The binder covered a mostly helical surface of a bacterial HicB family antitoxin: a patch of small and hydrophobic side chains, with a row of glutamates running alongside it. The binder was a 114-residue nanobody, numbered here sequentially along its chain. All structures and changes in binding came from computation, with nothing measured.

Target sequence: MGRPKKPDSNPTDYKRGFNAENYERLYPWARRGRKAFYTMAAKQAGLSLNEFIIAAIEEKMERDSPDTYKQMQEETKN

Starting nanobody: DVQLQESGGGLVQAGGSLRLSCAASGSSSRDYVVGWWRQAPGKEREFVARIWQGSDIRLADSVKGRFTISIDSAENTLALQMNRLKPEDTAVYYCFAYRGRNYWGQGTQVTVSS

Structure prediction before any mutation:
Amino acid sequence: MGRPKKPDSNPTDYKRGFNAENYERLYPWARRGRKAFYTMAAKQAGLSLNEFIIAAIEEKMERDSPDTYKQMQEETKN
Amino acid sequence: DVQLQESGGGLVQAGGSLRLSCAASGSSSRDYVVGWWRQAPGKEREFVARIWQGSDIRLADSVKGRFTISIDSAENTLALQMNRLKPEDTAVYYCFAYRGRNYWGQGTQVTVSS
């Protein structure tokens, strides 16, 4: 048990360099023991685990849902 | 597929500077992670620096304050400016790109003599 219960909506972005106005939290759970391997794979890509998860989702969207992917890029530029 | 070619390596005295460049050919986008890894003799390849999404920069702690990573968008080249070089920076430097899988250049030798 180590998952926060709700997104951080307070001004904690100044404490971690995190900008809550521009980010939303996703809450995936993984089977115990897999997080370490995901983290190793992320490191090989030059990414944090969080960054790797987002990259993986967007790669899957580009492959499987290209129209939605394109719309997302156009509507959420920067 | 992406093909990567490094240039700019060489021999330099400790305290000196070098600038590495990496030219990319083939498909590329801001969604690629692009950056640099290095491998010293007898050691595993280690992360140096990367840019993600065109502007999200991360550097290894060992090179912060000394190395700068950048993209020249007009020339579609990735650069690594290396200042205040130390003998410990001696390695083969590899350009890499990542989207779905890793792509590597052939490497360029950097040798820092004391």
């Amino acid at each position: 048990m180590g998952r926060p219960k709700k997104p951080d909506s307070n001004p904690t972005d100044y404490k971690r360099g995190f900008n809550a106005e521009n980010y939303e939290r996703l809450y995936p759970w993984a089977r115990r023991g897999r997080k370490a391997f995901y983290t190793m794979a992320a490191k090989q890509a030059g990414l944090s685990l969080n960054e790797f998860i987002i990259a993986a989702i967007e790669e899957k969207m580009e492959r499987d849902s290209p129209d939605t992917y394109k719309q997302m890029q156009e509507e959420t530029k920067n | 597929d992406v093909q990567l070619q490094e240039s700019g390596g060489g021999l330099v005295q400790a305290g000196g500077s070098l600038r590495l460049s990496c030219a990319a050919s083939g498909s590329s986008s801001r969604d690629y992670v692009v950056g640099w890894w290095r491998q010293a003799p007898g050691k595993e390849r280690e992360f140096v620096a990367r840019i993600w999404q065109g502007s999200d920069i991360r550097l290894a702690d060992s090179v912060k304050g000394r190395f700068t990573i950048s993209i020249d968008s007009a020339e579609n080249t990735l650069a690594l400016q290396m200042n205040r070089l130390k003998p410990e920076d001696t390695a083969v430097y590899y350009c890499f790109a990542y989207r779905g899988r890793n792509y590597w250049g052939q490497g360029t030798q950097v040798t820092v003599s004391s």

At the start, the nanobody's V33, W37, F47, F96 and Y98 rested on the target's Q44 to L47 stretch, while its CDR2 and CDR3 reached the glutamates. Below, mutated positions always belong to the nanobody, and their contact partners to the target.

The first variant was R30->H/N102->F. R30 in CDR1 only grazed the target's C-terminal N78, and N102 in CDR3 brushed Q44 and A45. According to the prediction, it bound worse than the starting design. No reliable pose emerged, and such light original contacts did not explain the loss or single out either mutation.

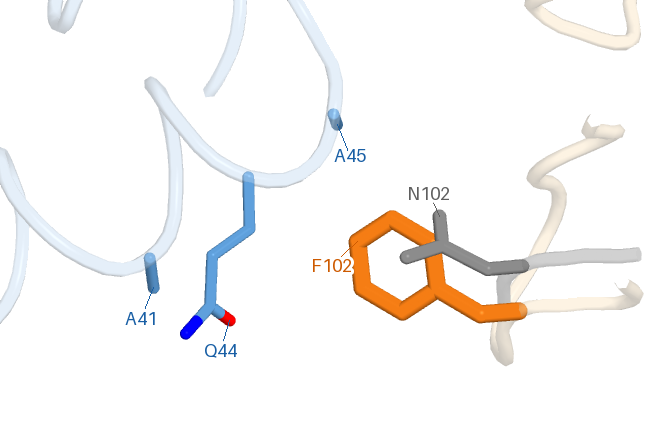
N102->F beside target A41, Q44 and A45, with the old side chain in gray, the new one in orange and target residues in blue. Only one of the repeated predictions is pictured each time, with dashes for its possible hydrogen bonds; the text follows the consensus of the predictions, so the two can differ.

G100->E added a side chain to a CDR3 glycine whose backbone hydrogen-bonded to E59. In silico, affinity stayed about the same. E100 lay against E59 and formed a salt bridge with R63, and there were gains and a loss elsewhere. The new ion pair may have been offset by placing one acid beside another. The starting design remained the current lead.

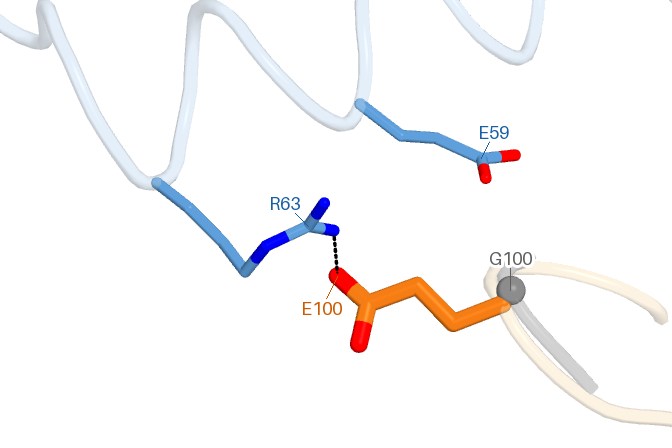
G100->E with target E59 and R63.

Q53->K changed a CDR2 glutamine that made only glancing contact with E58. As a result, predicted affinity was gained. K53 formed a salt bridge with E58, and framework W37 picked up contact with K43. A long, positive side chain probably made better use of the nearby carboxylate than a neutral amide had. This variant became the current lead.

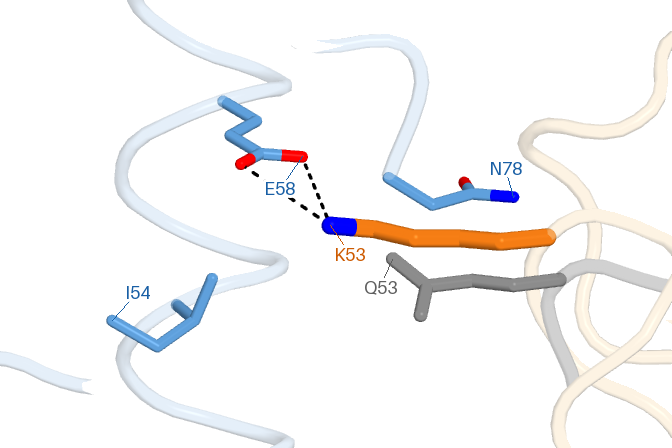
Q53->K with target I54, E58 and N78.

R50->K altered a CDR2 arginine that both hydrogen-bonded to the G46 backbone and paired with E51. Relative to the current lead, it seemed to disfavor complex formation in the model, and no dependable pose was found. Charge alone was apparently insufficient: arginine's broad guanidinium can serve two partners at once, which is harder for lysine's single amine.

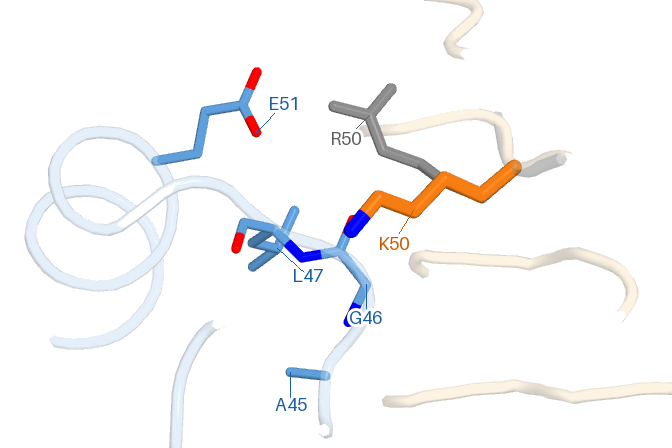
R50->K, laid onto the earlier design's pose, with target A45, G46, L47 and E51.

R30->T/D31->Y changed neighbors in CDR1. R30 grazed N78, while D31 hydrogen-bonded to Y69 and Q73 and sat near the like-charged E62. Per the model, binding moved sharply downward, with no trustworthy pose. Trading a small hydrogen-bonding acid for a bulky ring was a plausible cause, though the two mutations were not separated.

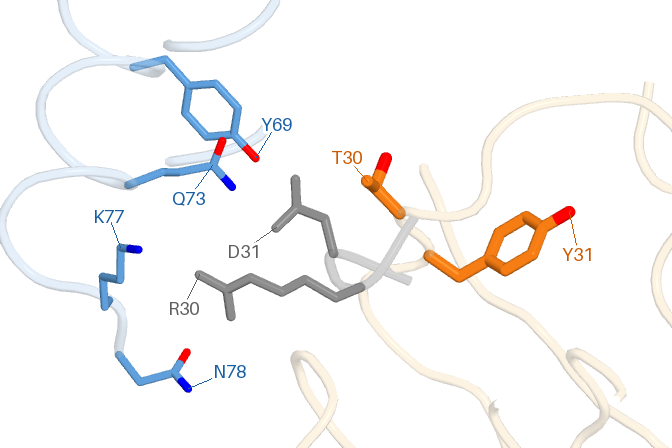
R30->T/D31->Y, laid onto the earlier design's pose, with target Y69, Q73, K77 and N78.

W52->N replaced the CDR2 tryptophan that lay across L47, E51, I54 and A55. With asparagine present, the nanobody's hold was predicted to loosen greatly. The complex could not be placed with confidence. A small polar amide presumably left uncovered much of the nonpolar surface that the indole had buried.

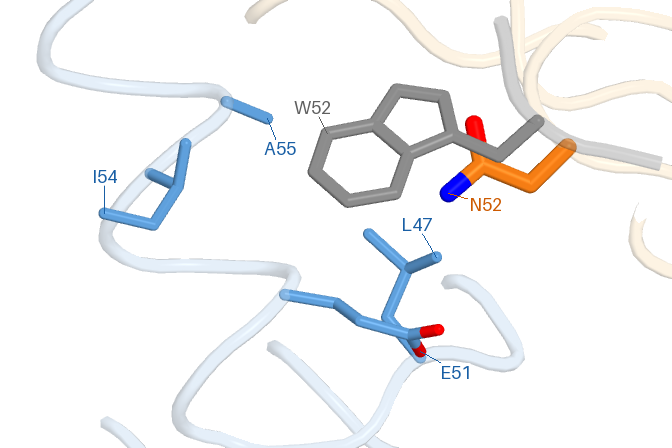
W52->N with target L47, E51, I54 and A55.

R99->N shortened a CDR3 arginine that leaned on E59 and made a salt bridge with E62. The prediction had this variant binding worse than the current lead. N99 hardly reached E59, no longer engaged E62, and the neighboring G100 lost its backbone hydrogen bond to E59. Reach seemed to matter here, perhaps also for seating the loop.

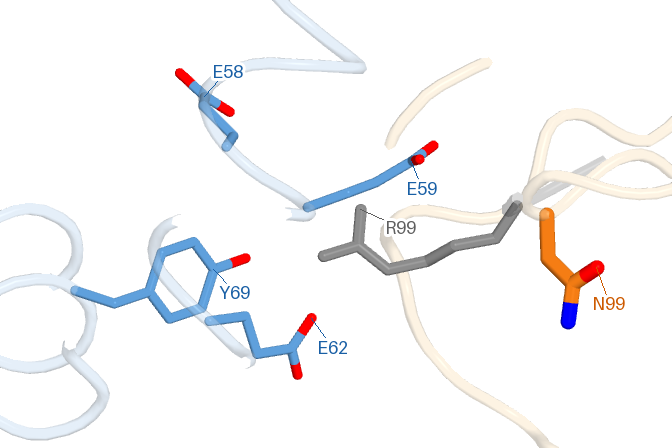
R99->N with target E58, E59, E62 and Y69.

F96->W/R99->N combined that same substitution with a larger ring at CDR3 position 96, where phenylalanine sat on A45. In silico, the pair lowered affinity steeply and gave no convincing pose. Since R99->N alone had cost less, the tryptophan likely added damage of its own, possibly by crowding the close fit against alanine.

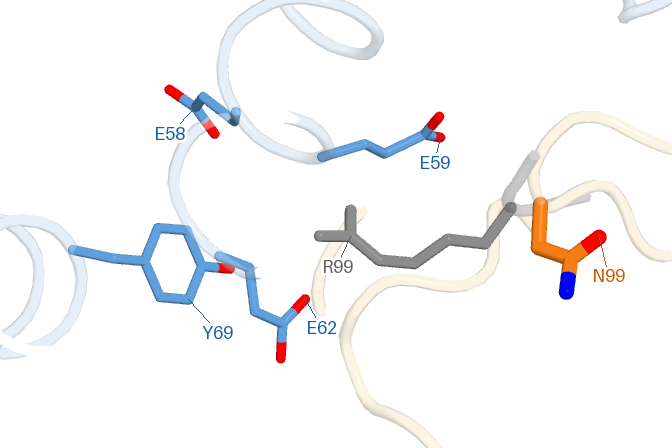
The R99->N mutation of this pair, with target E58, E59, E62 and Y69.

S55->K put a charge on a CDR2 serine that had no consistent contact with the target. Computed affinity was neither appreciably gained nor lost. K55 just skimmed N78 and formed no salt bridge, so extra positive charge seemed of little use at this spot. The current lead kept its serine.

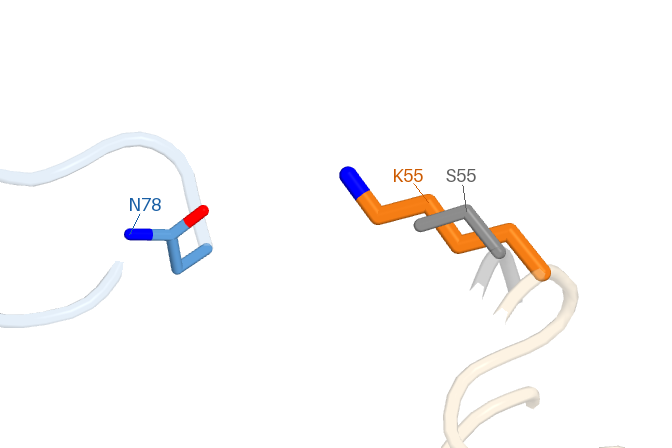
S55->K with target N78.

D31->Q/S55->Q changed that same serine along with the aspartate bonded to Y69 and Q73. Against the current lead, the pair appeared to disfavor the modelled complex. Q31 had no stable contact and Q55 only brushed N78. The nanobody's Y32 gained packing on E59, but W52 lost A55 and R99 lost its packing on E59. The vanished hydrogen bonds made position 31 the likelier culprit, without proving it.

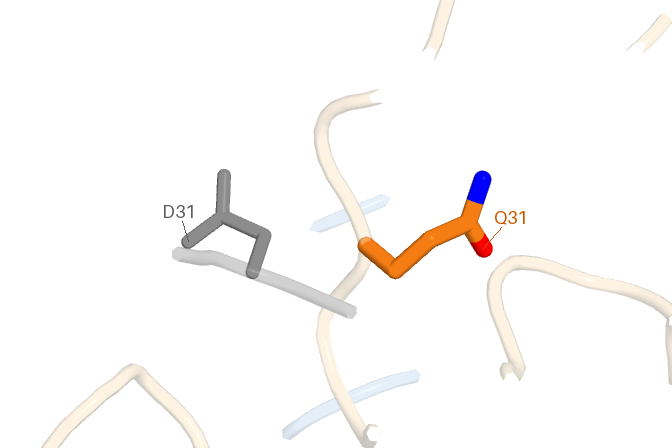
D31->Q, with the old binder laid onto the new pose and no target residue close enough to draw.

R30->S, on its own, trimmed the arginine that grazed N78. Per the model, binding moved neither up nor down to any real extent. S30 made no lasting contact, and the mutation was not kept. The arginine seemed dispensable in this design, which cast more suspicion on its partner mutations in the earlier pairs, although histidine and threonine were never tried alone.

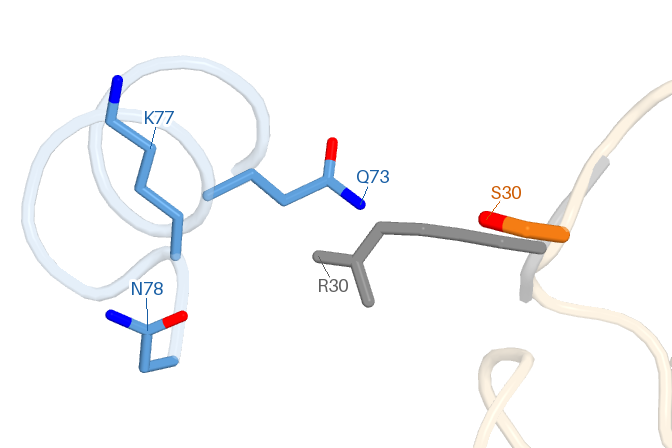
R30->S with target Q73, K77 and N78.

W52->R put a long cation in place of the ring covering L47, E51, I54 and A55. The nanobody's predicted grip loosened drastically, and no reliable pose remained. Even with E51 close by, arginine did not stand in for tryptophan. Together with the asparagine result, this suggested a need for a broad hydrophobic face.

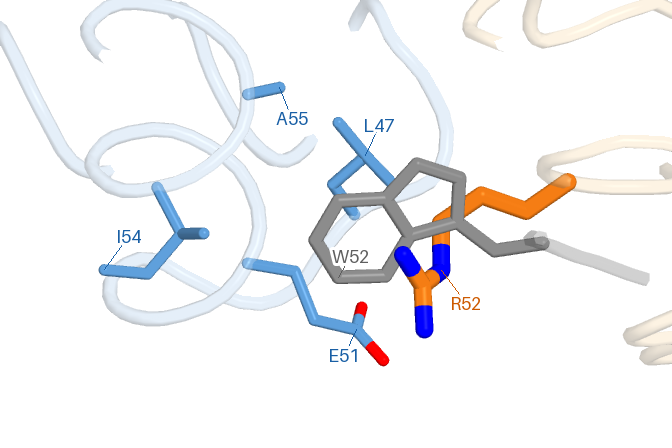
W52->R with target L47, E51, I54 and A55.

R58->M/R99->F exchanged two arginines for hydrophobic residues. R58 in CDR2 had paired with E51, while R99 had rested on E59 and paired with E62. According to the prediction, this variant bound worse than the current lead. Its pose was uncertain. Neither replacement could form a salt bridge or donate a side-chain hydrogen bond to a glutamate, so either or both may have been responsible.

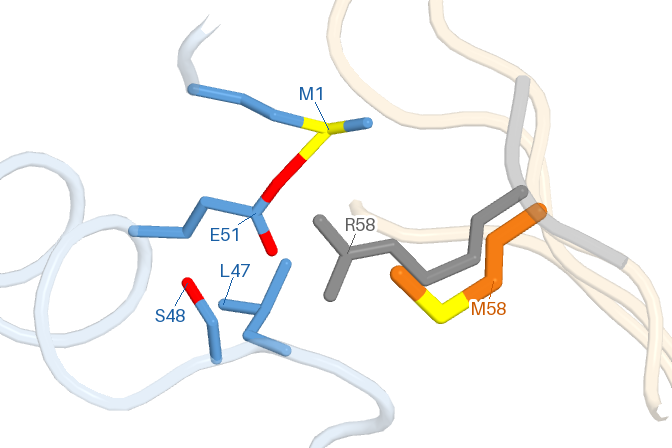
R58->M with target M1, L47, S48 and E51.

R99->Y/N102->S changed the same CDR3 arginine, together with the asparagine that brushed Q44 and A45. In silico, this raised affinity. Y99 kept the packing on E59 and hydrogen-bonded to E62, while S102 lightly touched Q44. In CDR1, R30 gained a salt bridge with E62, and D31 lost its bond to Y69 and now lay near E58 instead of E62. Tyrosine plausibly offered the reach that asparagine lacked and the hydroxyl that phenylalanine lacked, but the credit could not be divided between the mutations. Both went into the current lead.

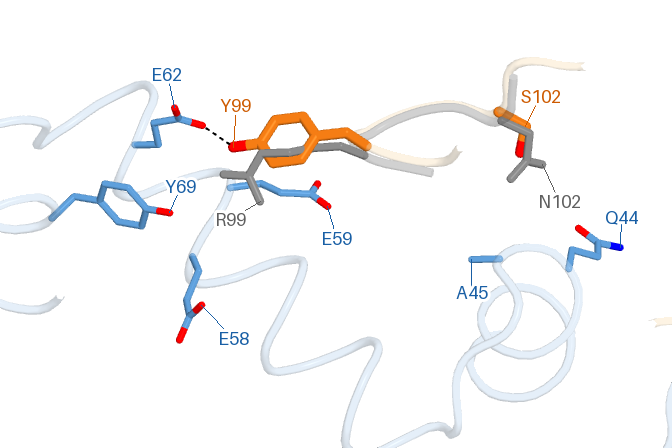
R99->Y/N102->S with target Q44, A45, E58, E59, E62 and Y69.

R50->Y placed an aromatic ring where arginine had linked the G46 backbone and E51. Much of the predicted affinity was lost as a result, and no credible pose was obtained. Tyrosine lacked both the charge and the multiple hydrogen-bond donors, which might explain a larger drop than lysine had caused.

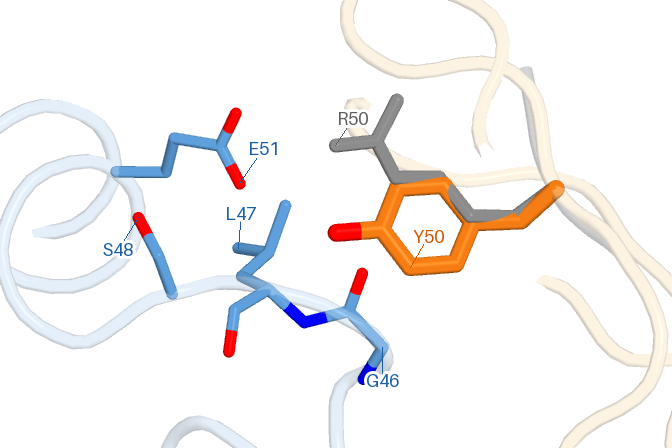
R50->Y, laid onto the earlier design's pose, with target G46, L47, S48 and E51.

D56->K reversed the charge of a CDR2 aspartate that sat close to the similarly negative E51. Relative to the current lead, it seemed to favor complex formation in the model. K56 hydrogen-bonded to the backbone of N78, and K53 gained packing on that residue too. No salt bridge with E51 appeared, so relief of repulsion and the new hold on the target's tail were the likely benefits. The current lead now carried K56 as well.

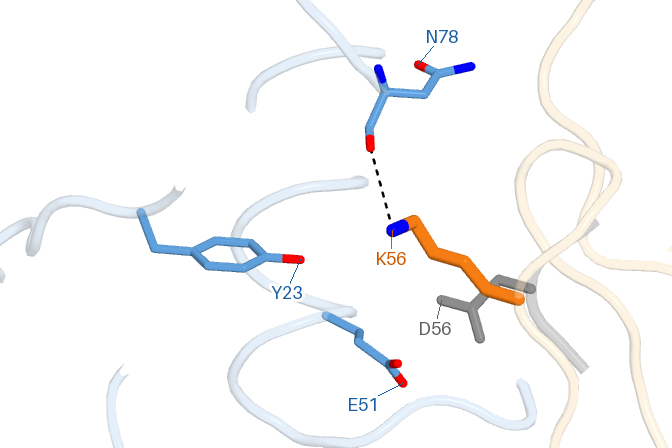
D56->K with target Y23, E51 and N78.

S29->I enlarged a CDR1 serine that made no regular contact with the target. Per the model, binding moved downward. I29 made no steady contact either, but R30 lost its salt bridge with E62, and D31 ended up near E62 instead of E58. The effect was probably indirect, with the branched side chain shifting the loop.

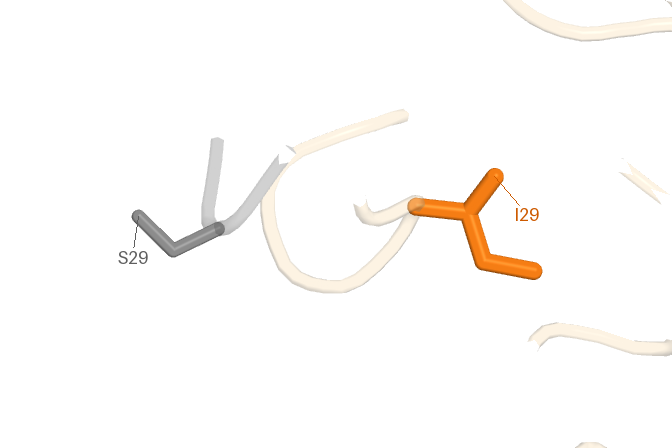
S29->I, with the old binder laid onto the new pose and no target residue close enough to draw.

R58->E reversed the charge of the CDR2 arginine that formed a salt bridge with E51. With glutamate present, the hold was predicted to loosen severely, and the model settled on no firm pose. An attraction had presumably become a repulsion, which would fit the milder loss seen in the pair that carried a neutral methionine here.

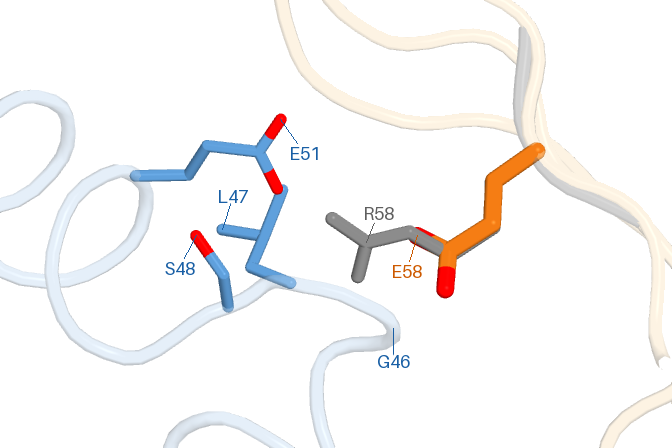
R58->E, laid onto the earlier design's pose, with target G46, L47, S48 and E51.

D31->S removed an acid whose only notable relation to the target in the current lead was its closeness to E58, another acid. The prediction had this variant binding worse than the current lead. S31 hydrogen-bonded to Y69 and K53 gained a backbone hydrogen bond to N78, yet the bridge from R30 to E62 disappeared. All replacements tried at position 31 had come with a loss, so aspartate may have helped organize CDR1, though the contacts alone did not settle this.

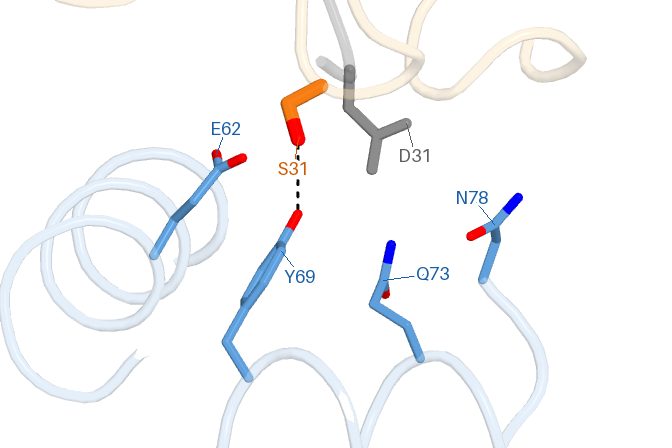
D31->S with target E62, Y69, Q73 and N78.

The best design overall carried Q53->K/D56->K/R99->Y/N102->S. It was predicted to bind far better than the starting nanobody, with a confidently modelled interface.

Final nanobody: DVQLQESGGGLVQAGGSLRLSCAASGSSSRDYVVGWWRQAPGKEREFVARIWKGSKIRLADSVKGRFTISIDSAENTLALQMNRLKPEDTAVYYCFAYYGRSYWGQGTQVTVSS

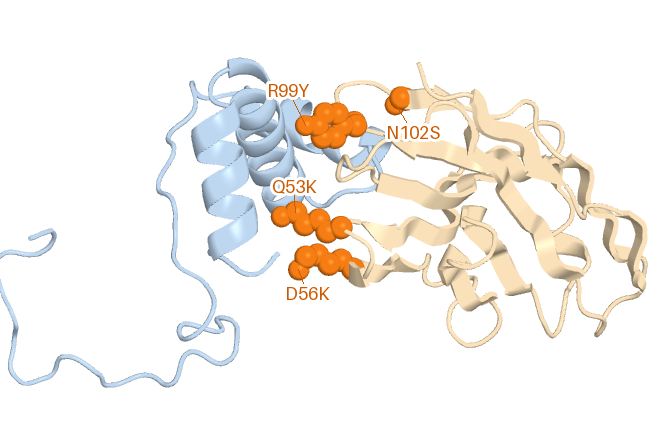
The whole final complex, with the target in pale blue, the binder in pale orange and the side chains that differ from the start as orange spheres.

The predictions favored a binder with a hydrophobic center and positive or hydrogen-bonding side chains facing the target's glutamates. In CDR2, that meant tryptophan at 52 to cover L47, I54 and A55, arginines at 50 and 58 to hold E51, lysine at 53 for E58, and lysine instead of an acid at 56. In CDR3, they favored phenylalanine at 96 against A45, and a long hydrogen-bond donor at 99 to lie on E59 and reach E62, with tyrosine doing best when accompanied by serine at 102. The nanobody's V33, W37, F47 and Y98 completed the packing but were never varied.

The predictions argued against putting acids near the target's E51, replacing the nanobody's R50 even with lysine, making position 52 polar, or adding bulk at 29 and probably 96. They also cautioned against removing every apparent charge clash, since D31 was best left alone despite its acidic neighbor.